# Designing a minibinder against a family 25 glycoside hydrolase

The target is a glycoside hydrolase family 25 protein from Bacteroidota.

Target sequence: MDKSQYPITGIDISRHTGIVDFRKIKEHFNDTIDFVYIKTSEGANLVDVKFETNYYNAILCDIPVGPYHFFKFNVSGKRQAANFLHVINNKIFNLPLVLDVEEWSNTGVHNRDKVIYEIRCFILEVEIRRKEKVMIYTNESSYQKYIQGNFESNKIWICSFSPQPKNLKTWTFWQHSHNGKLEGAEGWVDINTFNGTRKEWNQFLEL

Starting binder sequence: MAEIDRAHRRQVEEVSSLRQAERLRENKESALEFARGVLAEARARGDEEEAEKYAGYVRVSERLLERLERRARRLQ

Co-folded model of the target and the binder:
């Protein structure tokens, strides 16, 4: 990742990150951390116990915040949407709502068309209820198998460890590191960038 | 805390409609309520470092909400 080309920096966190002190994290980046995505939920029943604390601490430190739900391939999309919507409730976010779609994290054999159907069910329920578009986080293999050609109206947050994402002309966020070790976070953090300039970022936040 | 307060002044100055003011107020009031809860718990268990941190957040948040109320009145 070329930082001179991509000046915007963000992190994503969950209960597995441990205790997070956003003021210390900002000091590590010289006050240049621009956003945080925070795990809310997983599947139909799991709630990330740190979501609410991480959400309010981000707001107290004036860090733009968005939520993400970890999708379970063998679970009803509608039930997962219900879990996600319950957790986020009426909370206000600066960033799009995110669905995390990763095959490698879902063990077992999966029917592609059924997975696509359940992803669509999740997205429709959330977008109808919140009147907000869902962004899809995925990796390159899961993108090709499940997302490409099926969710053309949804923005993409791509995970890729190549010098830059390939065969993706319209990505919005790029996760380029799993191995961020920062002052202010007990565990590893994922490091992300935005496909645009700081001016475009400021316009994006207004959405 | 001075850095946060300075950022809050800029944030309030950028509010240009009553709708924006209402969204910001709702968001910051919810965070303030959370901060007051953490502060109370920290005091009850004698965690002075955490209590000082969240007392700071409470003060700057209250200041922001006062500024935002004045800004909203000028937008009416």
């Amino acid at each position: 990742m070329d930082k001179s080309q991509y000046p915007i920096t963000g992190i994503d966190i969950s209960r597995h990150t441990g205790i997070v002190d956003f003021r210390k994290i900002k000091e590590h980046f010289n006050d240049t951390i621009d956003f945080v995505y925070i795990k809310t939920s997983e599947g139909a029943n799991l709630v990330d116990v740190k979501f609410e604390t991480n959400y309010y601490n981000a707001i107290l430190c004036d860090i733009p915040v968005g939520p993400y739900h970890f999708f379970k391939f063998n679970v009803s999309g509608k039930r997962q949407a219900a879990n996600f919507l319950h957790v986020i409730n009426n909370k206000i976010f600066n960033l799009p709502l995110v669905l995390d779609v990763e095959e490698w994290s879902n063990t077992g054999v999966h029917n592609r068309d059924k997975v696509i159907y359940e992803i669509r069910c999740f997205i429709l329920e959330v977008e109808i209820r919140r009147k907000e578009k869902v962004m899809i986080y995925t990796n390159e293999s899961s993108y090709q198998k499940y997302i490409q050609g099926n969710f053309e109206s949804n923005k993409i947050w791509i995970c890729s460890f190549s010098p830059q994402p390939k065969n993706l002309k319209t990505w919005t966020f790029w996760q380029h590191s799993h191995n961020g070790k920062l002052e202010g976070a007990e565990g590893w953090v994922d490091i992300n960038t935005f496909n645009g300039t700081r001016k475009e970022w400021n316009q994006f936040l207004e959405l | 805390m001075a850095e946060i307060d300075r950022a809050h002044r800029r944030q309030v100055e950028e509010v240009s409609s009553l709708r924006q003011a209402e969204r910001l107020r709702e968001n910051k009031e919810s965070a303030l309520e959370f901060a007051r809860g953490v502060l109370a718990e920290a005091r009850a268990r004698g965690d002075e470092e955490e209590a000082e941190k969240y007392a700071g957040y409470v003060r700057v948040s209250e200041r922001l909400l006062e500024r935002l109320e004045r800004r909203a009145r000028r937008l009416q």

All structures and binding outcomes here are computed predictions, not laboratory measurements.

## Asn27Met + Lys28Tyr

In binder helix 2, Asn27 hydrogen-bonds to target Tyr55 and rests against Ile59. Binder Lys28 bonds to the target's Ile59 backbone and forms a salt bridge with Asp62. What happens when both become more hydrophobic?

Prediction: The pair is computed to be favorable, and this candidate becomes the current lead. Met27 nestles among target Ile59, Ile92, Phe93 and Asn94, while Tyr28 lies against Ile59 and hydrogen-bonds to Asp62. Binder Gln11 and Glu14 gain contacts, although Ser30 and Lys53 lose their earlier ones. Filling a largely nonpolar patch probably helps, but neither mutation can be credited alone.

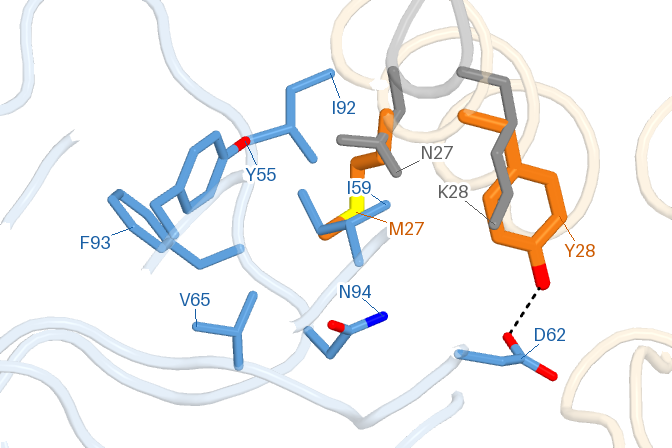
Asn27Met + Lys28Tyr near target Ile59, Asp62 and Ile92, with old side chains gray, new ones orange and target residues blue. Dashes in these pictures mark polar contacts in a single prediction; the description keeps to bonds found in a majority of the models.

## His8Lys + Ser30Gly

Binder His8, in helix 1, grazes target Lys26 and Asp62, and Ser30, in helix 2, brushes target Tyr56. How do lysine and glycine fare here?

Prediction: Both are predicted to be tolerated, and the lead stays. Lys8 has no lasting target contact, and Gly30 still brushes Tyr56. The old contacts were marginal, so there was probably little to lose.

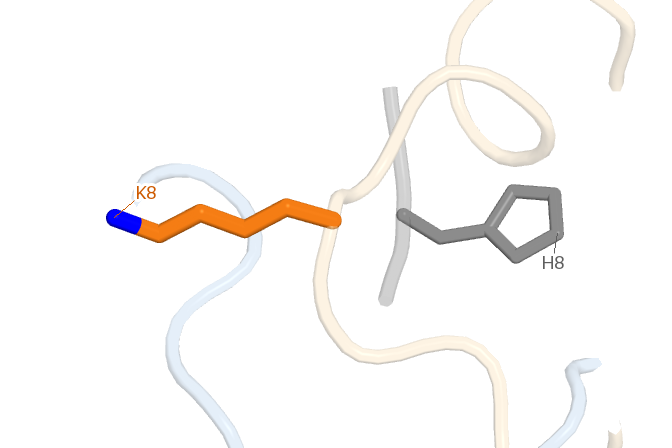
His8Lys, with the old binder overlaid on the new pose and no target residue near enough to draw.

## Arg9Tyr + Glu14Tyr

In binder helix 1, Arg9 just reaches target Asp62, and Glu14 hydrogen-bonds to target Asn202. What do tyrosines do at these positions?

Prediction: This candidate is predicted to bind worse than the lead. Tyr9 only skims target Asp31, Asp62 and Arg198, and Tyr14 touches Asn202 without the hydrogen bond. The rings seem to bury too little surface to repay that loss.

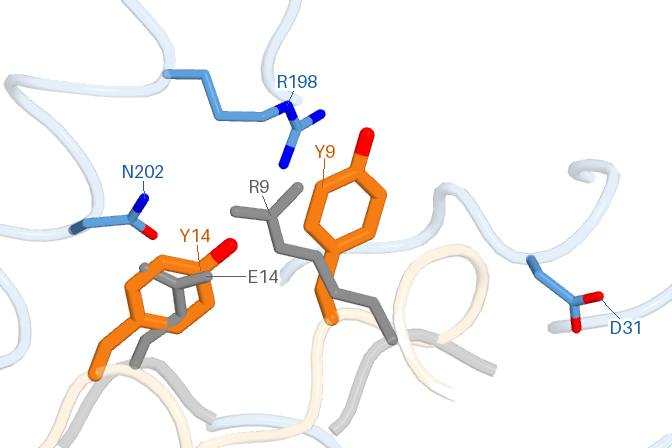
Arg9Tyr + Glu14Tyr with target Asp31, Arg198 and Asn202.

## Glu14Asp + Tyr28Arg

Binder Glu14 bonds to target Asn202, while Tyr28 engages target Ile59 and Asp62. What follows from shortening the first and making the second positive?

Prediction: The change is computed to be neutral and is not kept. Arg28 retains contact with Ile59, bonds to its backbone and forms a salt bridge with Asp62. Asp14 leaves Asn202, and binder Gln11 loses target Asp62 and Pro64, so gains and losses may cancel.

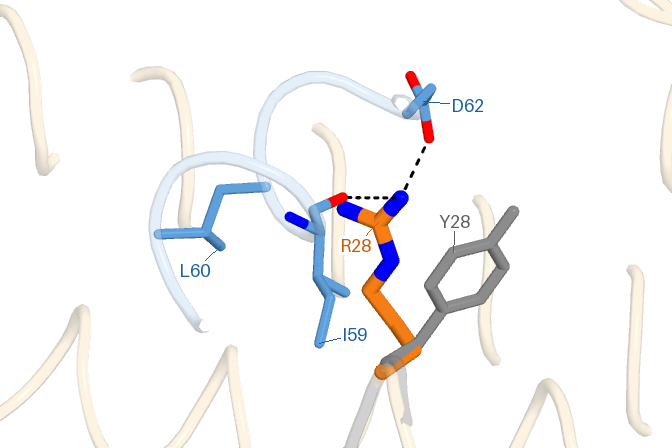
Tyr28Arg beside target Ile59, Leu60 and Asp62.

## Met27Asn + Tyr54Leu

Binder Met27 sits in the patch around target Ile59 and Ile92, and Tyr54, in helix 3, hydrogen-bonds to target Asn57. What if asparagine returns at 27 and leucine takes position 54?

Prediction: The pair is predicted to be severely damaging. No reliable binding pose emerges, so new contacts cannot be read. Plausibly, asparagine covers less of the patch, and leucine cannot supply tyrosine's hydrogen bond.

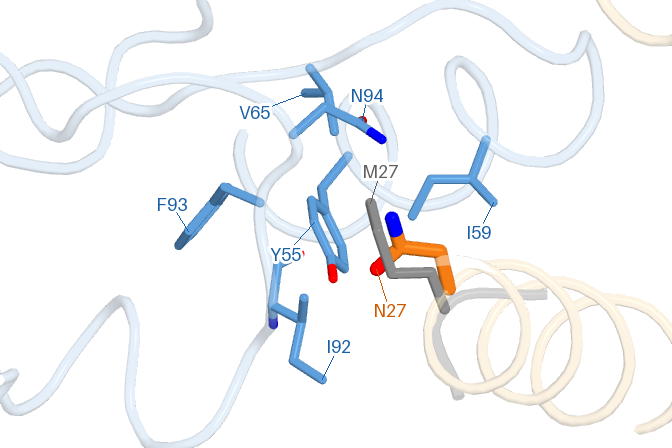
Met27Asn overlaid on the lead's pose, near target Tyr55, Ile59 and Ile92.

## Met27Arg + Tyr54Phe

Here binder Met27, next to target Ile59 and Ile92, becomes charged, and Tyr54, the partner of target Asn57, loses only its hydroxyl. How does the complex respond?

Prediction: These mutations are predicted to destabilize it greatly, leaving the binder's placement uncertain. A charge in a nonpolar patch, the missing hydroxyl or both could be responsible.

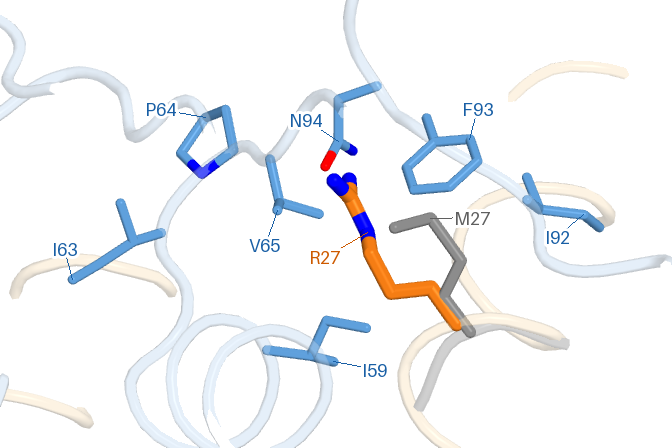
Met27Arg overlaid on the lead's pose, near target Ile59, Ile92 and Phe93.

## Tyr28Leu + Phe34Gln

On binder helix 2, Tyr28 meets target Ile59 and Asp62, and Phe34 lies against target Thr53 and Tyr56. What comes of replacing both rings?

Prediction: The candidate is predicted to bind far worse, with no dependable pose. Leucine's side chain cannot hydrogen-bond to Asp62, and glutamine is probably a poor substitute for a flat, nonpolar ring. Their effects cannot be separated.

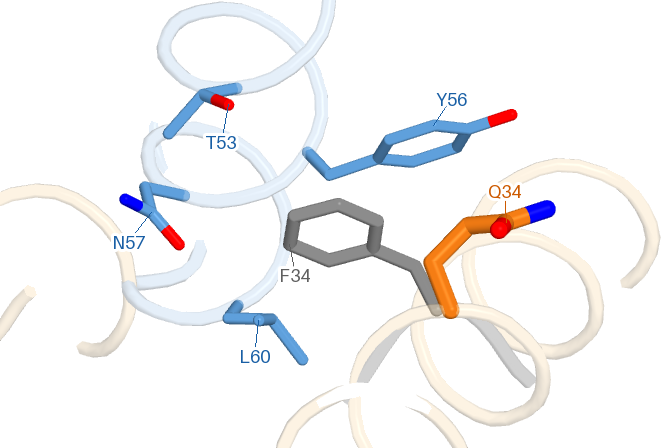
Phe34Gln overlaid on the lead's pose, near target Thr53, Tyr56 and Leu60.

## Gln11Ile + Glu14Tyr

In binder helix 1, Gln11 hydrogen-bonds to target Asp62 and Asn94 and touches Pro64, while Glu14 bonds to target Asn202. How do less polar residues compare?

Prediction: They are computed to be highly unfavorable, and the binder cannot be placed with confidence. Isoleucine cannot make glutamine's side-chain hydrogen bonds, a likely cost, but Glu14Tyr also appears in an earlier unfavorable candidate.

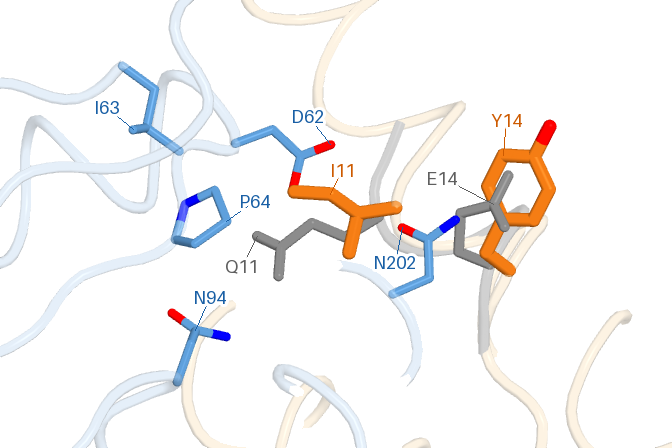
Gln11Ile + Glu14Tyr overlaid on the lead's pose, near target Asp62, Asn94 and Asn202.

## Ala7Lys + Met27Leu

Binder Ala7, in helix 1, makes no consistent contact, whereas Met27 reaches target Ile59, Ile92, Phe93 and Asn94. What do lysine and a branched hydrophobic residue change?

Prediction: The pair is predicted to destabilize the complex. Lys7 finds no partner. Leu27 keeps the isoleucines but misses Phe93 and Asn94, and binder Tyr28 no longer rests on Ile59. Methionine's longer, flexible chain may fit this patch better.

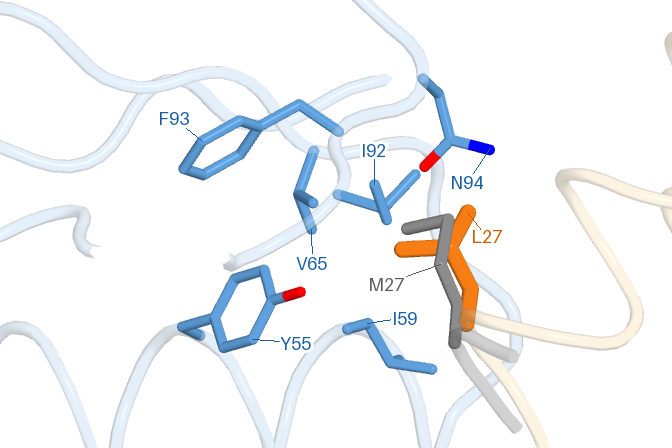
Met27Leu among target Ile59, Ile92, Phe93 and Asn94.

## Tyr54Lys + Leu64Tyr

On binder helix 3, Tyr54 bonds to target Asn57 and Leu64 touches target Asp62. What if the helix loses a tyrosine at one site and gains one at the other?

Prediction: The exchange is predicted to be very damaging, and no trustworthy pose explains it. Other candidates lacking Tyr54 also fare badly, which points to that position, though bulk at 64 may contribute.

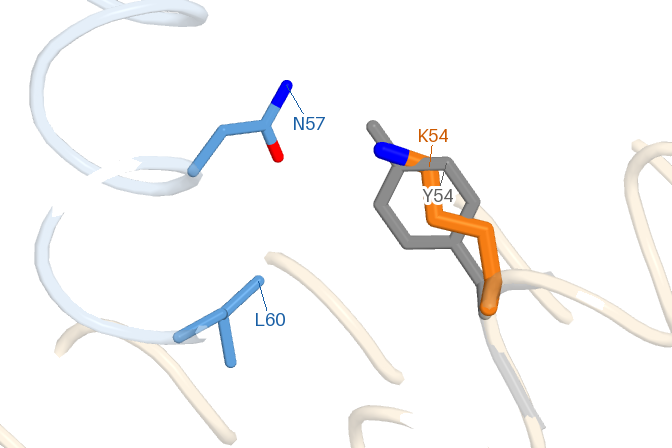
Tyr54Lys overlaid on the lead's pose, near target Asn57 and Leu60.

## Met1Trp + Ser16Gly

Met1, at the binder's tip, has no regular partner, and loop residue Ser16 hydrogen-bonds to target Glu206. Does it matter if the first grows and the second shrinks?

Prediction: Binding is predicted to be about the same, so the lead stands. Trp1 leans on target Arg23, while Gly16 lets go of Glu206. Elsewhere, binder helix 2 gains contacts and helix 1 loses some, apparently an even trade.

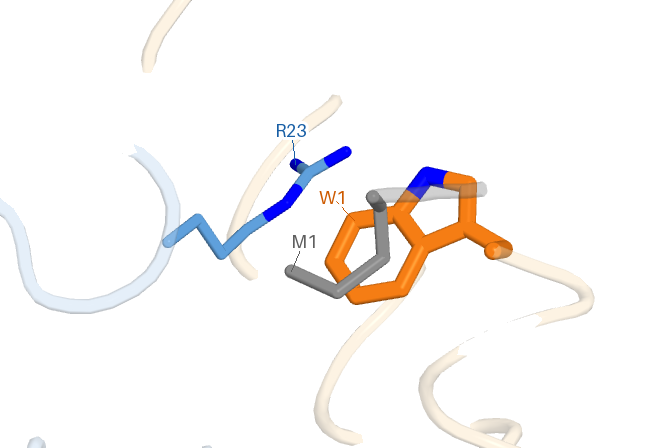
Met1Trp beside target Arg23.

## Arg19Leu + Arg23Leu

In binder helix 2, Arg19 bonds to the backbone of target Leu207. Binder Arg23 touches target Ile92 and bonds to the Phe93 backbone. How do leucines perform instead?

Prediction: They are computed to be strongly unfavorable, with no settled pose. Leucine lacks arginine's reach and side-chain hydrogen-bond donors, so the loss of these backbone links is a plausible cause.

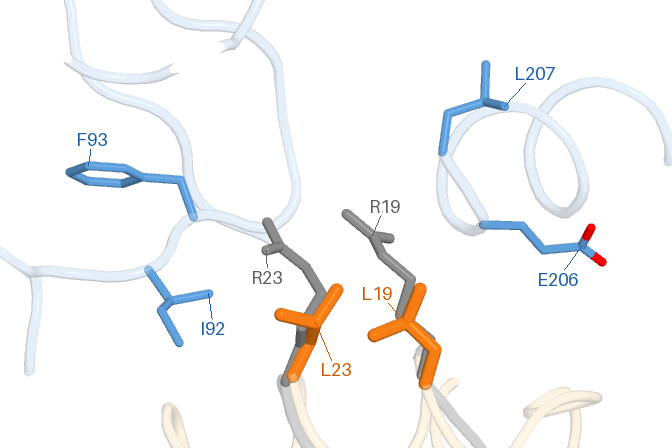
Arg19Leu + Arg23Leu overlaid on the lead's pose, near target Ile92, Phe93 and Leu207.

## Glu3Lys + Leu64Pro

Binder Glu3, in helix 1, sits near the like charge of target Glu27, and Leu64 contacts target Asp62. What results from a charge reversal together with a proline?

Prediction: This candidate is predicted to bind worse. Lys3 touches Glu27 and bonds to its backbone, but Pro64 leaves the target and binder Glu14 loses Asn202. Proline may distort helix 3, masking any benefit from removing the repulsion.

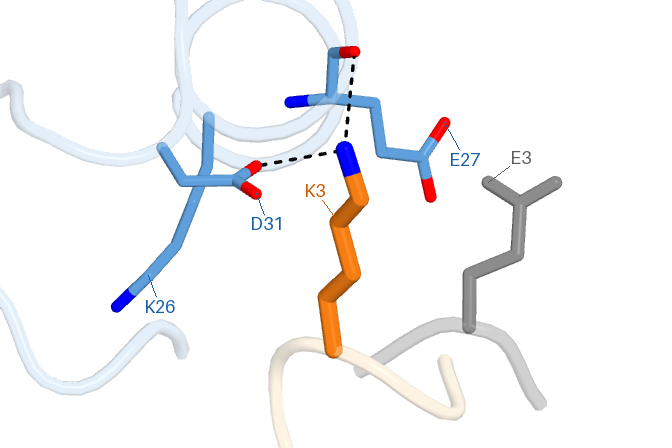
Glu3Lys near target Lys26, Glu27 and Asp31, with the old binder overlaid on the new pose.

## Glu26Asp + Leu64Phe

Binder Glu26, in helix 2, rests on target Ile92, and Leu64 on target Asp62. What do a shorter acid and an aromatic ring bring?

Prediction: They are predicted to be tolerated, without displacing the lead. Asp26 hardly reaches Ile92, Phe64 has no stable contact, and binder Gln11 loses Asp62 and Pro64. Gains elsewhere, including a salt bridge from binder Lys53 to target Asp21, may compensate.

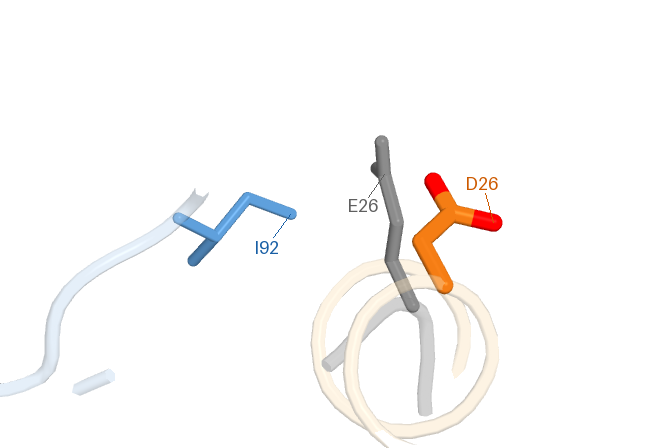
Glu26Asp beside target Ile92.

## Arg9Glu + Arg10His

Arg9 and Arg10, in binder helix 1, only graze target Asp62. How much do their positive charges matter?

Prediction: The candidate is predicted to bind much like the lead and is not carried forward. Neither new residue holds a target contact, suggesting that these arginines contribute little.

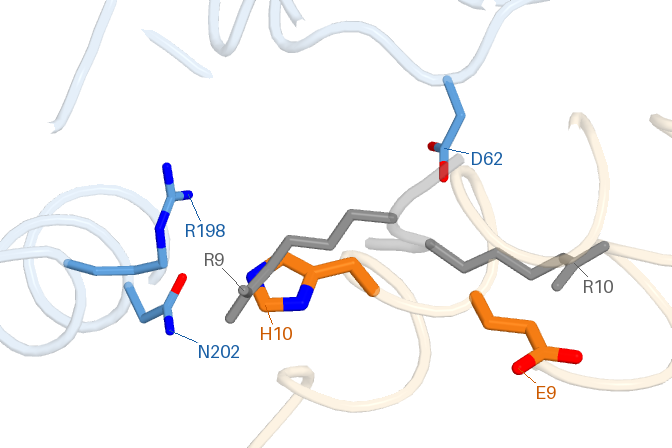
Arg9Glu + Arg10His with target Asp62, Arg198 and Asn202.

## Ser16Asn + Met27Gln

Binder Ser16 bonds to target Glu206, and Met27 fills the patch at target Ile59, Ile92, Phe93 and Asn94. How do amides fare at both sites?

Prediction: The pair is computed to be unfavorable. Asn16 keeps the Glu206 bond. Gln27 touches both isoleucines and hydrogen-bonds to Asn94 and the Ile92 backbone, but loses Phe93. The new bonds may not repay the cost of stripping water from a polar group.

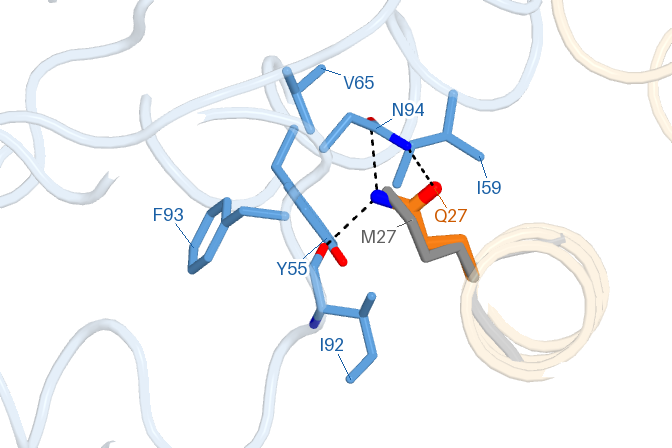
Met27Gln among target Ile59, Ile92, Phe93 and Asn94.

## Lys53Arg + Tyr54Arg

In binder helix 3, Lys53 lies against the similarly charged target Arg23, and Tyr54 bonds to target Asn57. What happens with arginine at both?

Prediction: The mutations are predicted to destabilize the complex severely. Arg53 has no steady partner, Arg54 scarcely reaches Asn57, and binder Tyr57 loses target Cys61. Losing Tyr54 is again a likely factor, perhaps along with extra positive charge near target Arg23.

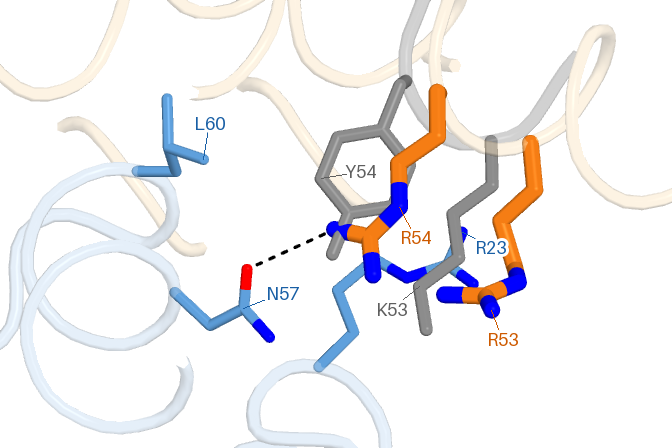
Lys53Arg + Tyr54Arg with target Arg23, Asn57 and Leu60.

## Arg10His + Gln11Arg

Binder Arg10 brushes target Asp62, while Gln11 bonds to target Asp62 and Asn94 and touches Pro64. What if the arginine moves one position along helix 1?

Prediction: The pair is predicted to be advantageous and becomes the current lead. Arg11 forms a salt bridge with Asp62 and bonds to the backbone of target Leu207, while His10 makes no lasting contact. Binder Ala7, Tyr28 and Ser30 gain contacts as Glu14 and Ser16 lose their hydrogen bonds. Arg11 is the likelier contributor, since Arg10His also appears in a neutral candidate, but neither is tested alone.

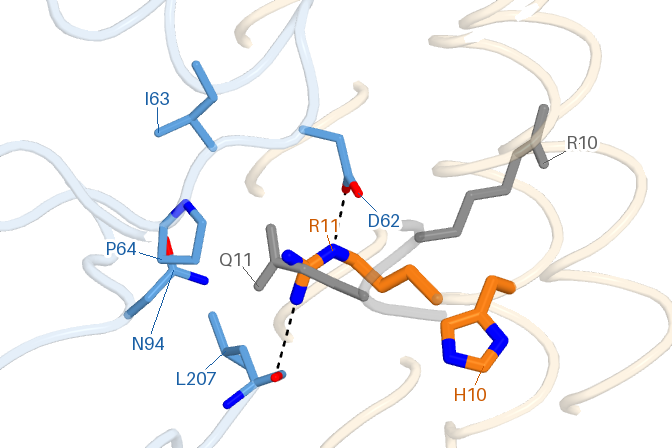
Arg10His + Gln11Arg with target Asp62, Pro64, Asn94 and Leu207.

## The resulting design

The best design overall carries Arg10His + Gln11Arg + Asn27Met + Lys28Tyr and is predicted to bind far better than the start, with a confidently modelled interface.

Final binder sequence: MAEIDRAHRHRVEEVSSLRQAERLREMYESALEFARGVLAEARARGDEEEAEKYAGYVRVSERLLERLERRARRLQ

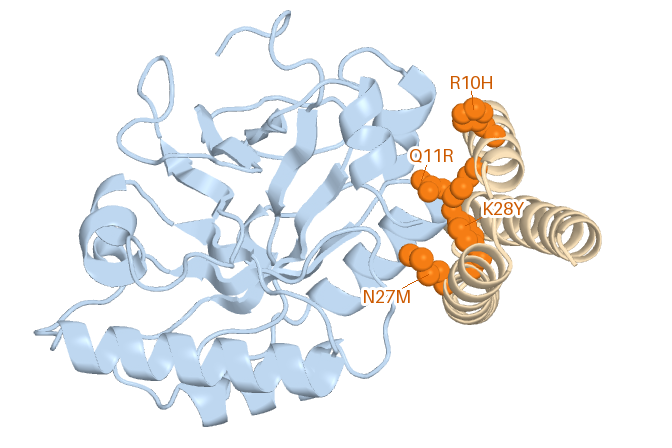
The whole final complex, with the target pale blue, the binder pale orange and side chains that differ from the start as orange spheres.

## What this target wants from a binder

The predictions favor nonpolar cover over target Tyr56, Ile59, Leu60 and Ile92, supplied mainly by binder Met27, Tyr28, Ala31, Phe34, Ala35 and Tyr57. At binder position 27 they favor flexible, hydrophobic methionine, since candidates with asparagine, glutamine, arginine or leucine all fare worse. Position 28 appears to suit tyrosine or arginine, which can both lie along target Ile59 and bond to Asp62.

Around this core, the predictions favor well-placed polar groups on the binder: arginine at 11 facing target Asp62, tyrosine at 54 facing target Asn57, and arginines at 19 and 23. Binder positions 1, 8, 10, 26 and 30 look more permissive.

The predictions argue against replacing binder Tyr54, even with phenylalanine, removing the rings at 28 and 34 together, putting aliphatic residues at 11 or at 19 and 23, and placing proline at 64 in helix 3. Because every candidate changes two residues, each preference for a single position remains an inference.